The target is a RelE/StbE family addiction module toxin.

Target sequence: MLNAEYTKAFQRDIKRLKRKHVDFTELKNVIRLVLEDTDEAKETLRRRHRAHRLQGGEWERVVECHVGNAGDWLAVWIREDGTAWFLRTGTHEEIFGN

Starting nanobody, numbered sequentially along the chain: DVQLVESGGGLVQPGGSLRLSCAASGFTSSIAVMSWFRQAPGKEREFIGAIIIRFNFIYYAVSEKGRFTISRDNSKNTLYLQMNSLRPEDTAVYYCAAAPRVGSLSDESSYDYWGQGTLVTVSS

Backbone model:
């Protein structure tokens, strides 16, 4: 089971989402699966949440997934040294947009 | 190709400070991650910390908490290492590294481009 760290950027994203009154149930489930770090949890992230690596290296290093089935909502994290660092959460435009 | 040039090394007394710079040139738009490593005489190269540029995410080696700070110039071609409260054990050649994709941050094999290094000597 991984340790969890939440970047300042992720915390700001959470505040933005709270102001929009979104339901955090699915994001909490994604976080739980990431921290669990079992083969079953990874398969669930892949199948249910379409988890995939963002750039080069192992798919688990910088990963994005879809939080829910409705709308455009992503979570982004990196795994390093037994810790999951949650980097961003929000729409494609909010995370990657220019 | 990318070229990396470190600067700012030198002789400093224990308790002193130095700021190292790493200037990147060439095809720098391809760089996804930059890092600092160091190698003391007779020792293996040691990871200090890295930045994932897209997310402005800075990750430090567990052993380097509190004394070293990594930053990057907003004009995006220079990585810095601010070193405070220097000790003789910090004497090493300090290397800048970069890669076009994110692998394991602390593994030197993840980095494609390396500078020649800058020597820091901390002497009482």

All structures and effects on binding described here come from modeling, and none has been tested by experiment.

## Round 1: Positions 102, 104 and 106

With V102→L, S104→G and S106→D in CDR3, the nanobody is a far poorer predicted binder. In the starting design, V102 rests against target V62, while S104 and S106 hydrogen-bond to target E80. Glycine removes one hydroxyl, and aspartate replaces the other with a charge that may repel E80. The variant cannot be placed reliably on the target, so its contacts are unknown.

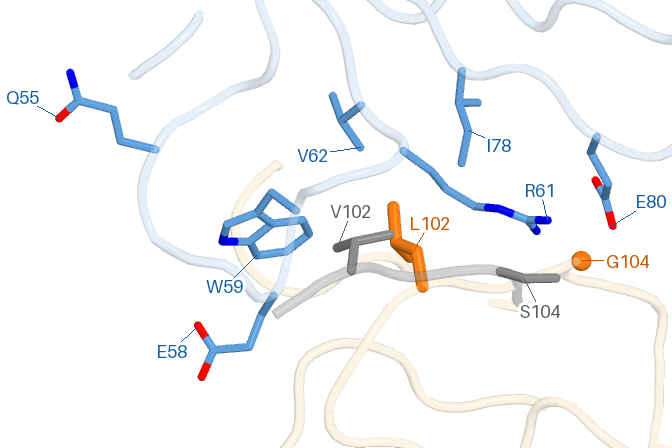
V102→L and S104→G near target V62 and E80, with old side chains in gray, new ones in orange and target residues in blue. Throughout, dashed lines are the polar contacts of just the one model drawn; the description keeps to bonds found in a majority of the models.

## Round 2: Positions 99, 101 and 102

A99→S, R101→G and V102→I make a poorer predicted binder than the starting design, which remains the current lead. Of the three original residues, only V102 has a firm contact, with target V62; binder R101 just grazes target G57. No dependable binding geometry emerges, perhaps because glycine loosens CDR3.

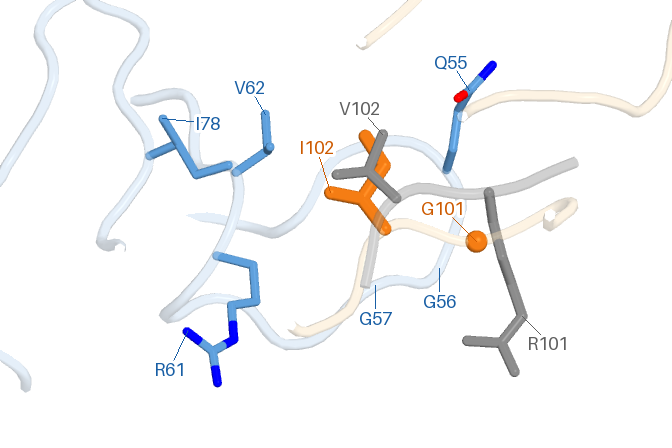
V102→I and R101→G beside target G57, R61 and V62.

## Round 3: Positions 103, 105 and 106

Combining G103→W, L105→K and S106→Y gives a much poorer predicted binder. In the current lead, L105 lies against target I78 and E80, and both L105 and S106 make backbone hydrogen bonds with E80. The variant's placement is uncertain, but lysine may suit the nonpolar I78 badly, and two new rings could crowd the loop.

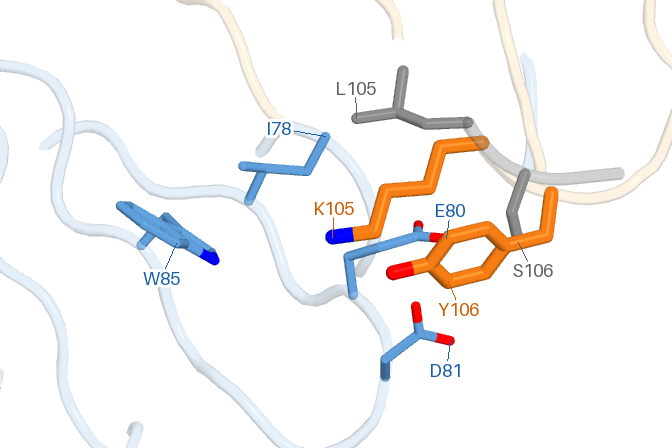
L105→K and S106→Y, overlaid on the earlier design's pose, with target I78, E80 and D81.

## Round 4: Positions 32, 54 and 103

The mutations A32→R, R54→M and G103→Y yield a better predicted binder, which becomes the current lead. Where A32 had no steady partner, R32 reaches from CDR1 to target E58 and W59. In CDR2, M54 keeps the contact with target F96 and adds W59, while binder Y103 settles against target E60. Binder I52 also meets target W59, and V102 gains a backbone-to-backbone hydrogen bond with target E60. Broader engagement of this target loop plausibly explains the gain, although no single mutation can be credited.

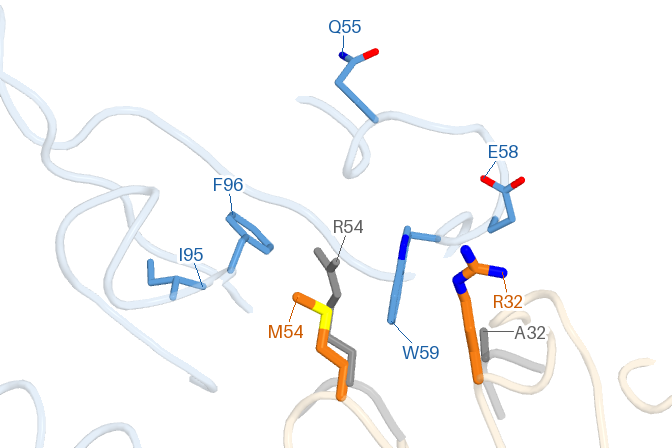
R54→M and A32→R with target E58, W59 and F96.

## Round 5: Positions 32 and 100

A variant carrying R32→M and P100→W is a poorer predicted binder than the current lead. M32 still lies against target E58 and W59, and W100, like the proline, only brushes E58. Binder V102 gains contact with target V62, but I52 loses target W59. Methionine reaches the same neighbors as arginine, so the missing positive charge may matter beside this acidic loop.

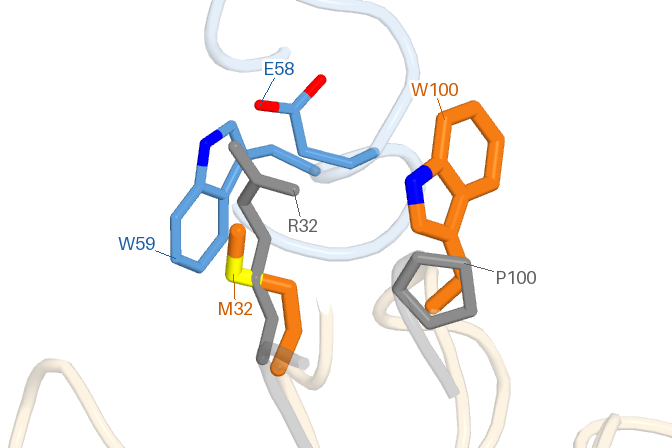
R32→M and P100→W next to target E58 and W59.

## Round 6: Positions 55, 57 and 104

F55→M, F57→I and S104→F produce a far poorer predicted binder. In the current lead, F55 nestles among target L54, W59, V62, V76, L87, R88 and F96, while F57 covers target T7, I78, W85 and L87. Modeling finds no convincing complex for the variant. The replacements probably fill this largely hydrophobic surface less well than flat rings, and F104 lacks the hydroxyl that bonds to target E80.

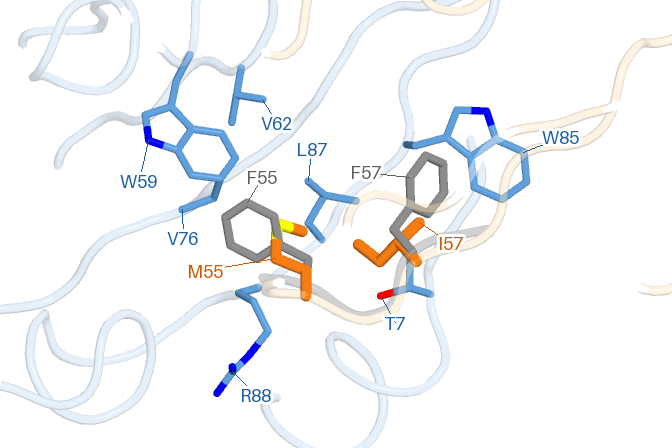
F55→M and F57→I, superimposed on the earlier design's pose, among target V62, V76, W85 and L87.

## Round 7: Positions 32, 105 and 106

After R32→N, L105→N and S106→D, the design is a much poorer predicted binder. Its contacts cannot be assigned with confidence. Asparagine offers neither the reach of R32 toward target E58 and W59 nor the nonpolar surface that L105 presents to target I78. Binder S106 only skims target E80 and D81 in the current lead, but an aspartate there could be repelled by both.

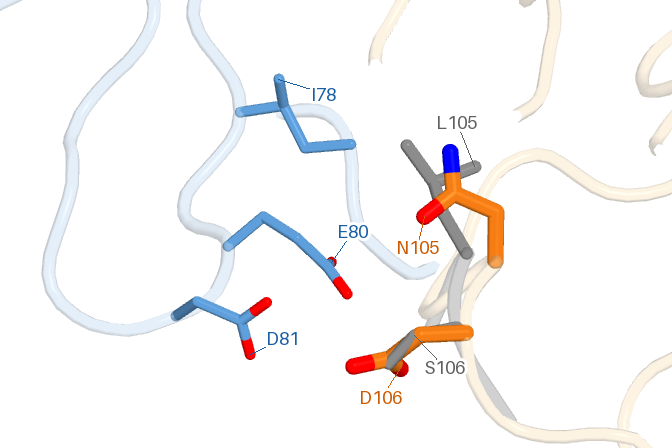
L105→N and S106→D, laid onto the earlier design's pose, near target I78, E80 and D81.

## Round 8: Positions 54 and 59

Pairing M54→V with Y59→F makes a far poorer predicted binder. Binder Y59 leans on target E80 and W85 and hydrogen-bonds to D81; phenylalanine keeps the ring but drops the hydroxyl. Valine, meanwhile, may be too short to reach target W59 and F96 as M54 does. Without a reliable model of this complex, either loss remains a possible cause.

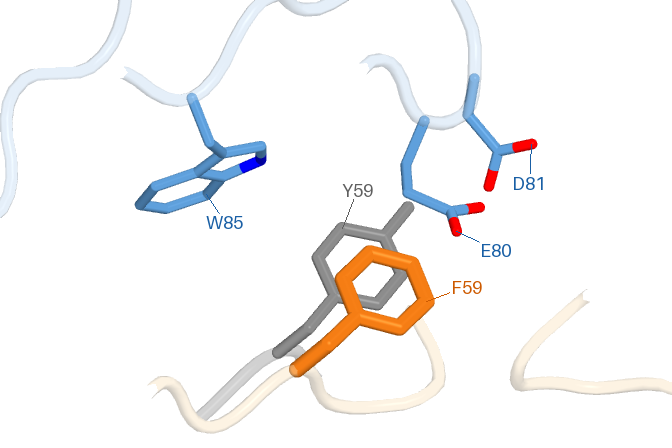
Y59→F with target E80, D81 and W85.

## Round 9: Positions 32, 33 and 102

R32→P, V33→A and V102→I leave the nanobody a poorer predicted binder. P32 gives up the contacts with target E58 and W59, and position 33 has no steady partner in either form. I102 touches target R61 but lacks the backbone hydrogen bonds that V102 makes with E58, E60 and R61. Binder Y103 gains a backbone bond to R61, yet F55 loses target W59, suggesting a looser fit along this loop overall.

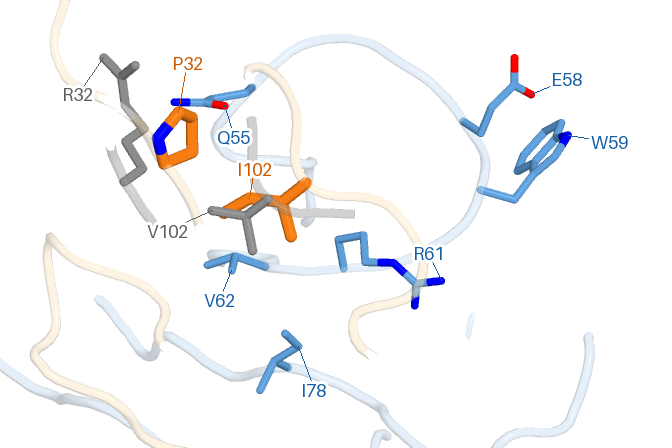
V102→I and R32→P alongside target E58, W59 and R61.

## Round 10: Positions 32, 54 and 103

Introducing R32→Y, M54→R and Y103→G results in a poorer predicted binder. Y32 and R54 retain their predecessors' neighbors, and R54 adds a hydrogen bond to the backbone of target F96. G103 trades contact with target E60 for a backbone bond to R61. Binder V102 gains target V62 but loses its backbone pairing with E60 and R61, and I52 parts from target W59. These indirect losses may outweigh the new bonds.

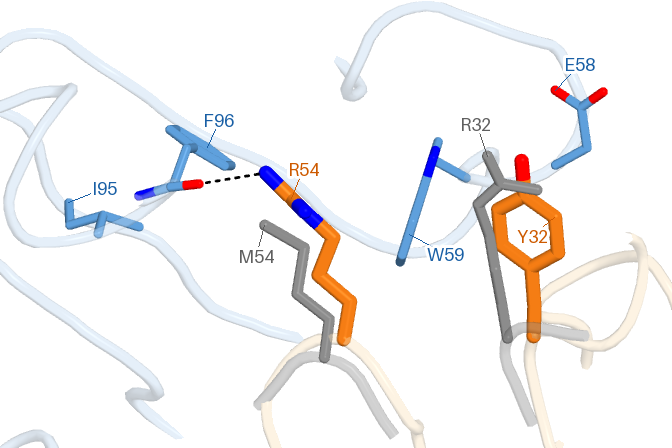
M54→R and R32→Y with target E58, W59 and F96.

## Round 11: Positions 101, 103 and 104

The design with R101→Y, Y103→L and S104→G is a poorer predicted binder. Y101 keeps contact with target E58 and adds G57, while L103 takes the tyrosine's place against target E60. The clearest loss is at binder position 104, where glycine only grazes target R61 and E80. The serine's missing hydrogen bond to E80 is therefore a plausible cause.

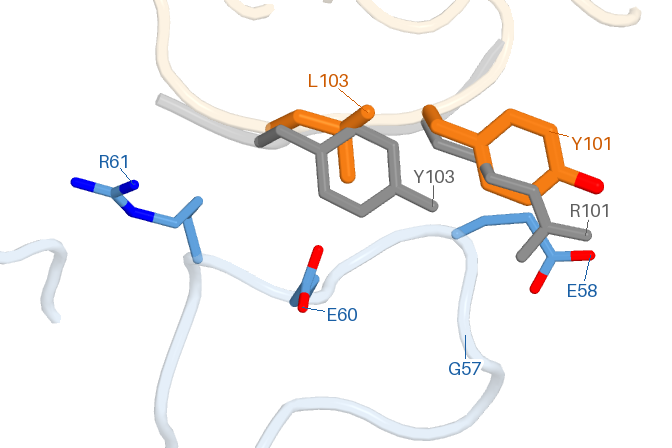
R101→Y and Y103→L beside target G57, E58 and E60.

## Round 12: Positions 55, 57 and 106

Together, F55→L, F57→Y and S106→F give a much poorer predicted binder. No trustworthy arrangement on the target is found. Leucine may underfill the hydrophobic site of binder F55, tyrosine brings a hydroxyl to the patch around target W85 and L87, and F106 puts a bulky ring near target E80 and D81.

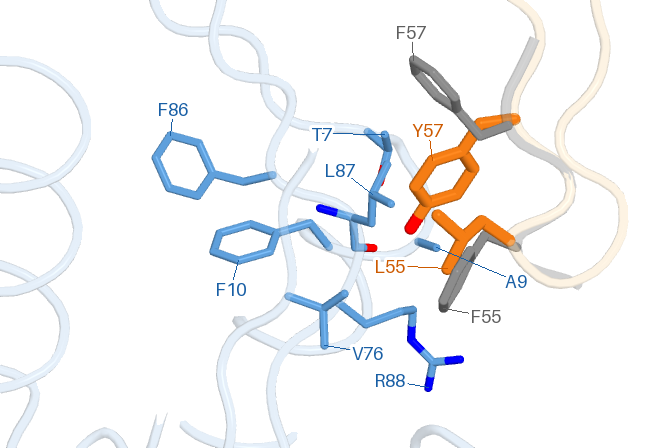
F55→L and F57→Y, overlaid on the earlier design's pose, near target T7, V76, L87 and R88.

## Round 13: Positions 57 and 104

With F57→M and S104→H, the nanobody becomes a far poorer predicted binder. Its position on the target is unresolved even though binder F55 is intact. Flexible methionine may be an inadequate substitute for a ring against target W85 and L87, and histidine may be too large to reproduce the serine's bond to target E80.

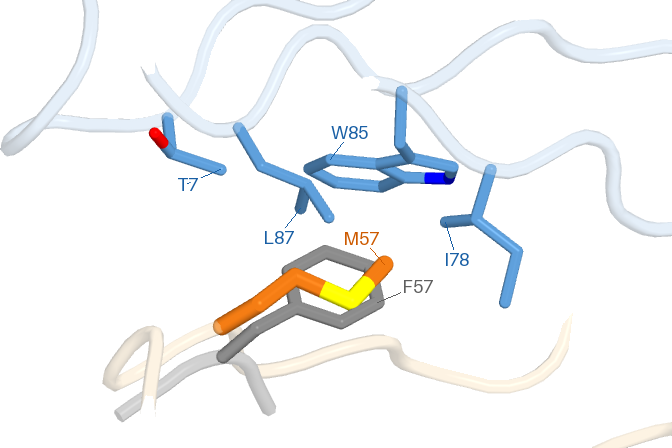
F57→M among target T7, I78, W85 and L87.

## Round 14: Positions 52 and 54

I52→L and M54→G make a poorer predicted binder. Both original side chains rest against target W59, and M54 also reaches target F96. L52 makes only glancing contact with target W59, V62 and I78, while G54 scarcely meets W59 and loses F96. Reduced packing around these target rings is the likely cost.

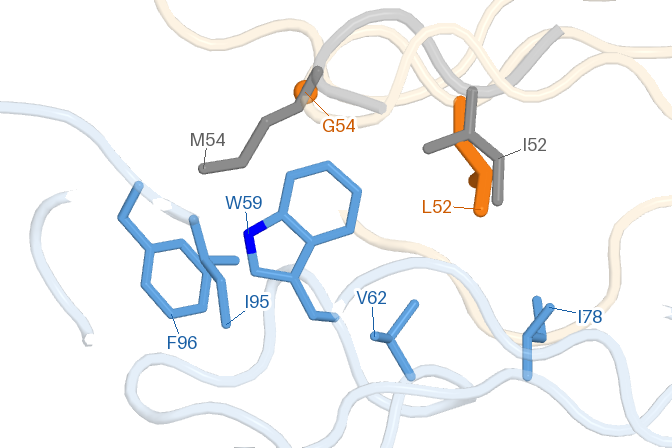
I52→L and M54→G with target W59, V62, I78 and F96.

## Round 15: Positions 99, 103 and 112

The combination of A99→G, Y103→G and D112→Q is a better predicted binder and takes over as the current lead. Positions 99 and 112 have no steady target contact before or after, and G103 merely brushes target E60 and R61. However, binder R101 now forms a salt bridge with E60, the tyrosine's former partner. The glycines may let CDR3 rearrange, and removing the charge of D112 may suit this acidic site, but their contributions cannot be separated.

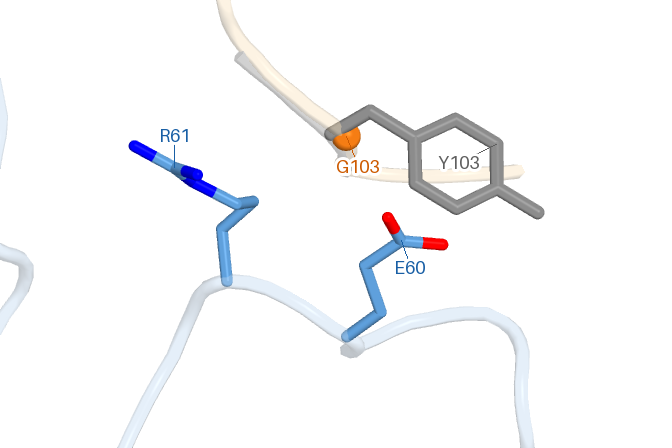
Y103→G next to target E60 and R61.

## Round 16: Positions 57, 59 and 104

F57→R, Y59→F and S104→R turn the current lead into a far poorer predicted binder. The new contacts are uncertain, but arginine brings a charge to where binder F57 covers target W85 and L87. The other mutations remove hydroxyls that bond to target D81 and E80. Adding positive charge near those acids apparently does not compensate.

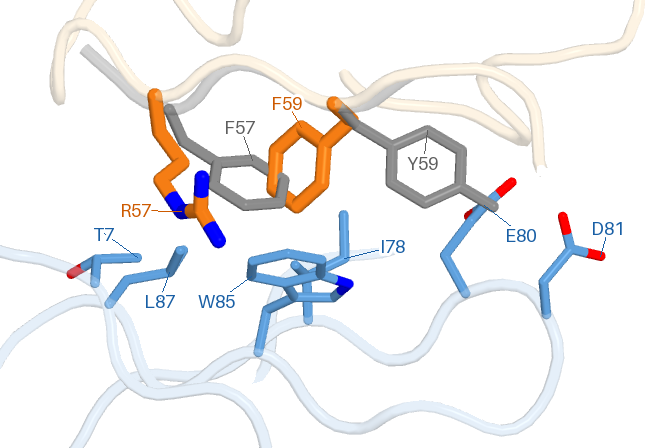
F57→R and Y59→F, superimposed on the earlier design's pose, with target D81, W85 and L87.

## Round 17: Positions 54 and 56

Making M54→R and N56→D gives a better predicted binder, and both mutations pass into the current lead. R54 gives up target W59 but stays against F96 and hydrogen-bonds to its backbone. D56, like the asparagine, has no steady partner. Binder I52 also leaves W59, and R32 shifts from target E58 and W59 to lie against Q55, hydrogen-bonding to it and forming a salt bridge with E60. These polar contacts may explain the gain. M54→R also appears in the poorer variant of round 10, so any benefit may depend on its companions, including R32.

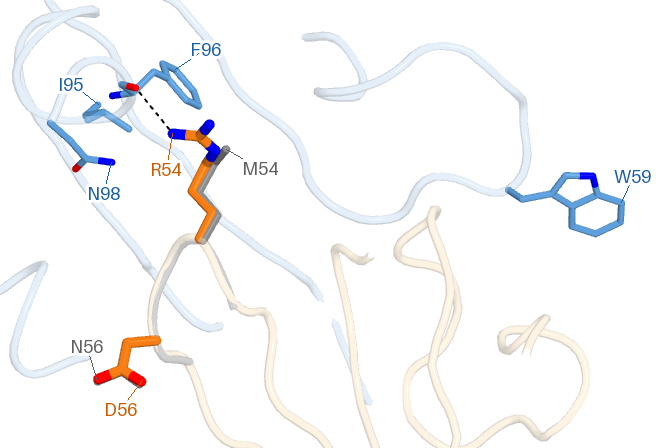
M54→R and N56→D near target W59, I95, F96 and N98.

## Round 18: Positions 32, 99 and 107

A design bearing R32→Q, G99→A and D107→S is a much poorer predicted binder. Q32 still touches target Q55 but loses both the hydrogen bond to it and the salt bridge with E60. Binder V102 also loses its backbone bond to E60. Positions 99 and 107 have no steady contacts in either form, which points toward the arginine, although a change in CDR3 shape could contribute.

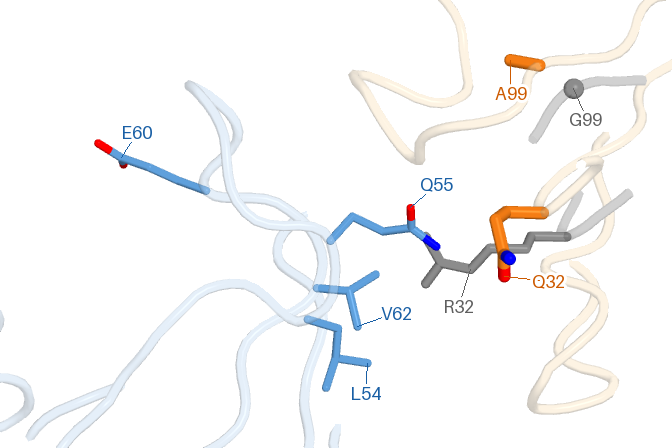
R32→Q and G99→A with target Q55, E60 and V62.

## Round 19: Positions 32, 57 and 100

R32→Y, F57→I and P100→T yield a far poorer predicted binder. The variant has no well-defined placement. Tyrosine cannot replace the salt bridge from binder R32 to target E60, and isoleucine probably covers target T7, W85 and L87 less well than F57. Binder P100 hardly meets target Q55 but may help shape CDR3.

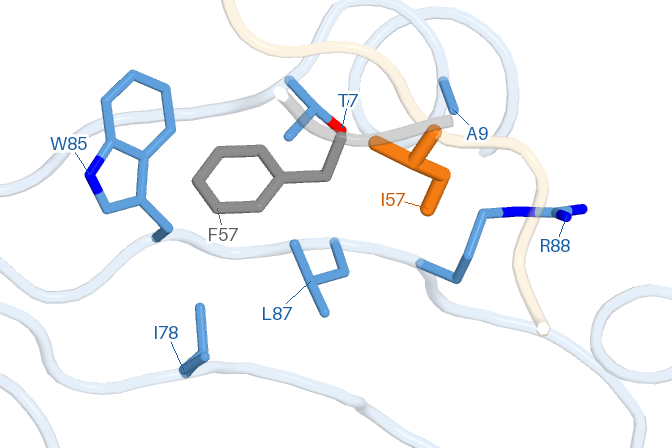
F57→I among target T7, W85 and L87.

## What the predictions favor

The best design is the lead from round 17, a far better predicted binder than the start, with an interface modeled at moderate confidence. It carries A32→R, N56→D, A99→G and D112→Q, while positions 54 and 103 have returned to their original residues.

Final sequence: DVQLVESGGGLVQPGGSLRLSCAASGFTSSIRVMSWFRQAPGKEREFIGAIIIRFDFIYYAVSEKGRFTISRDNSKNTLYLQMNSLRPEDTAVYYCAAGPRVGSLSDESSYQYWGQGTLVTVSS

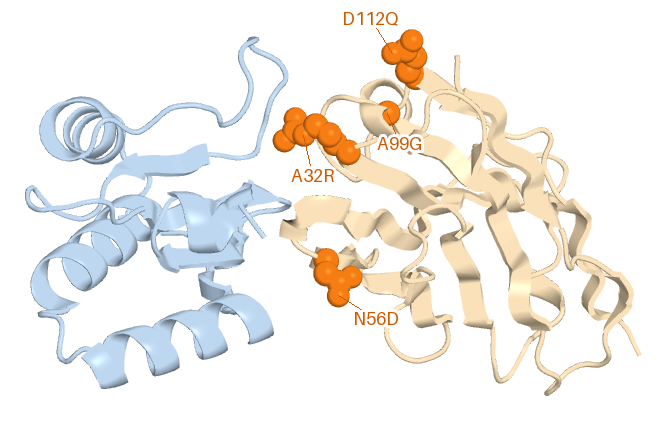
The whole final complex, with the target in pale blue, the binder in pale orange and side chains that differ from the start as orange spheres.

Because every round combines mutations, preferences at single positions are inferences. The predictions favor phenylalanines at binder positions 55 and 57, covering the hydrophobic surface around target V76, W85, L87 and F96. Beside it, target E80 and D81 are best served by the neutral hydroxyls of binder Y59, S104 and S106, with nonpolar L105 against target I78.

Along the target loop from Q55 to V62, the models favor arginine at binder position 32, for its reach and charge, and valine at 102, with its backbone hydrogen bonds intact. Binder position 54 suits a long side chain that reaches target F96, arginine in the best design. That design also keeps G103 and gains D56, G99 and Q112, whose roles direct contacts do not explain.

The predictions argue against replacing either phenylalanine, even conservatively, and against giving up R32, shortening residue 54, removing the hydroxyl of Y59, or putting bulky or charged replacements at binder positions 104 to 106.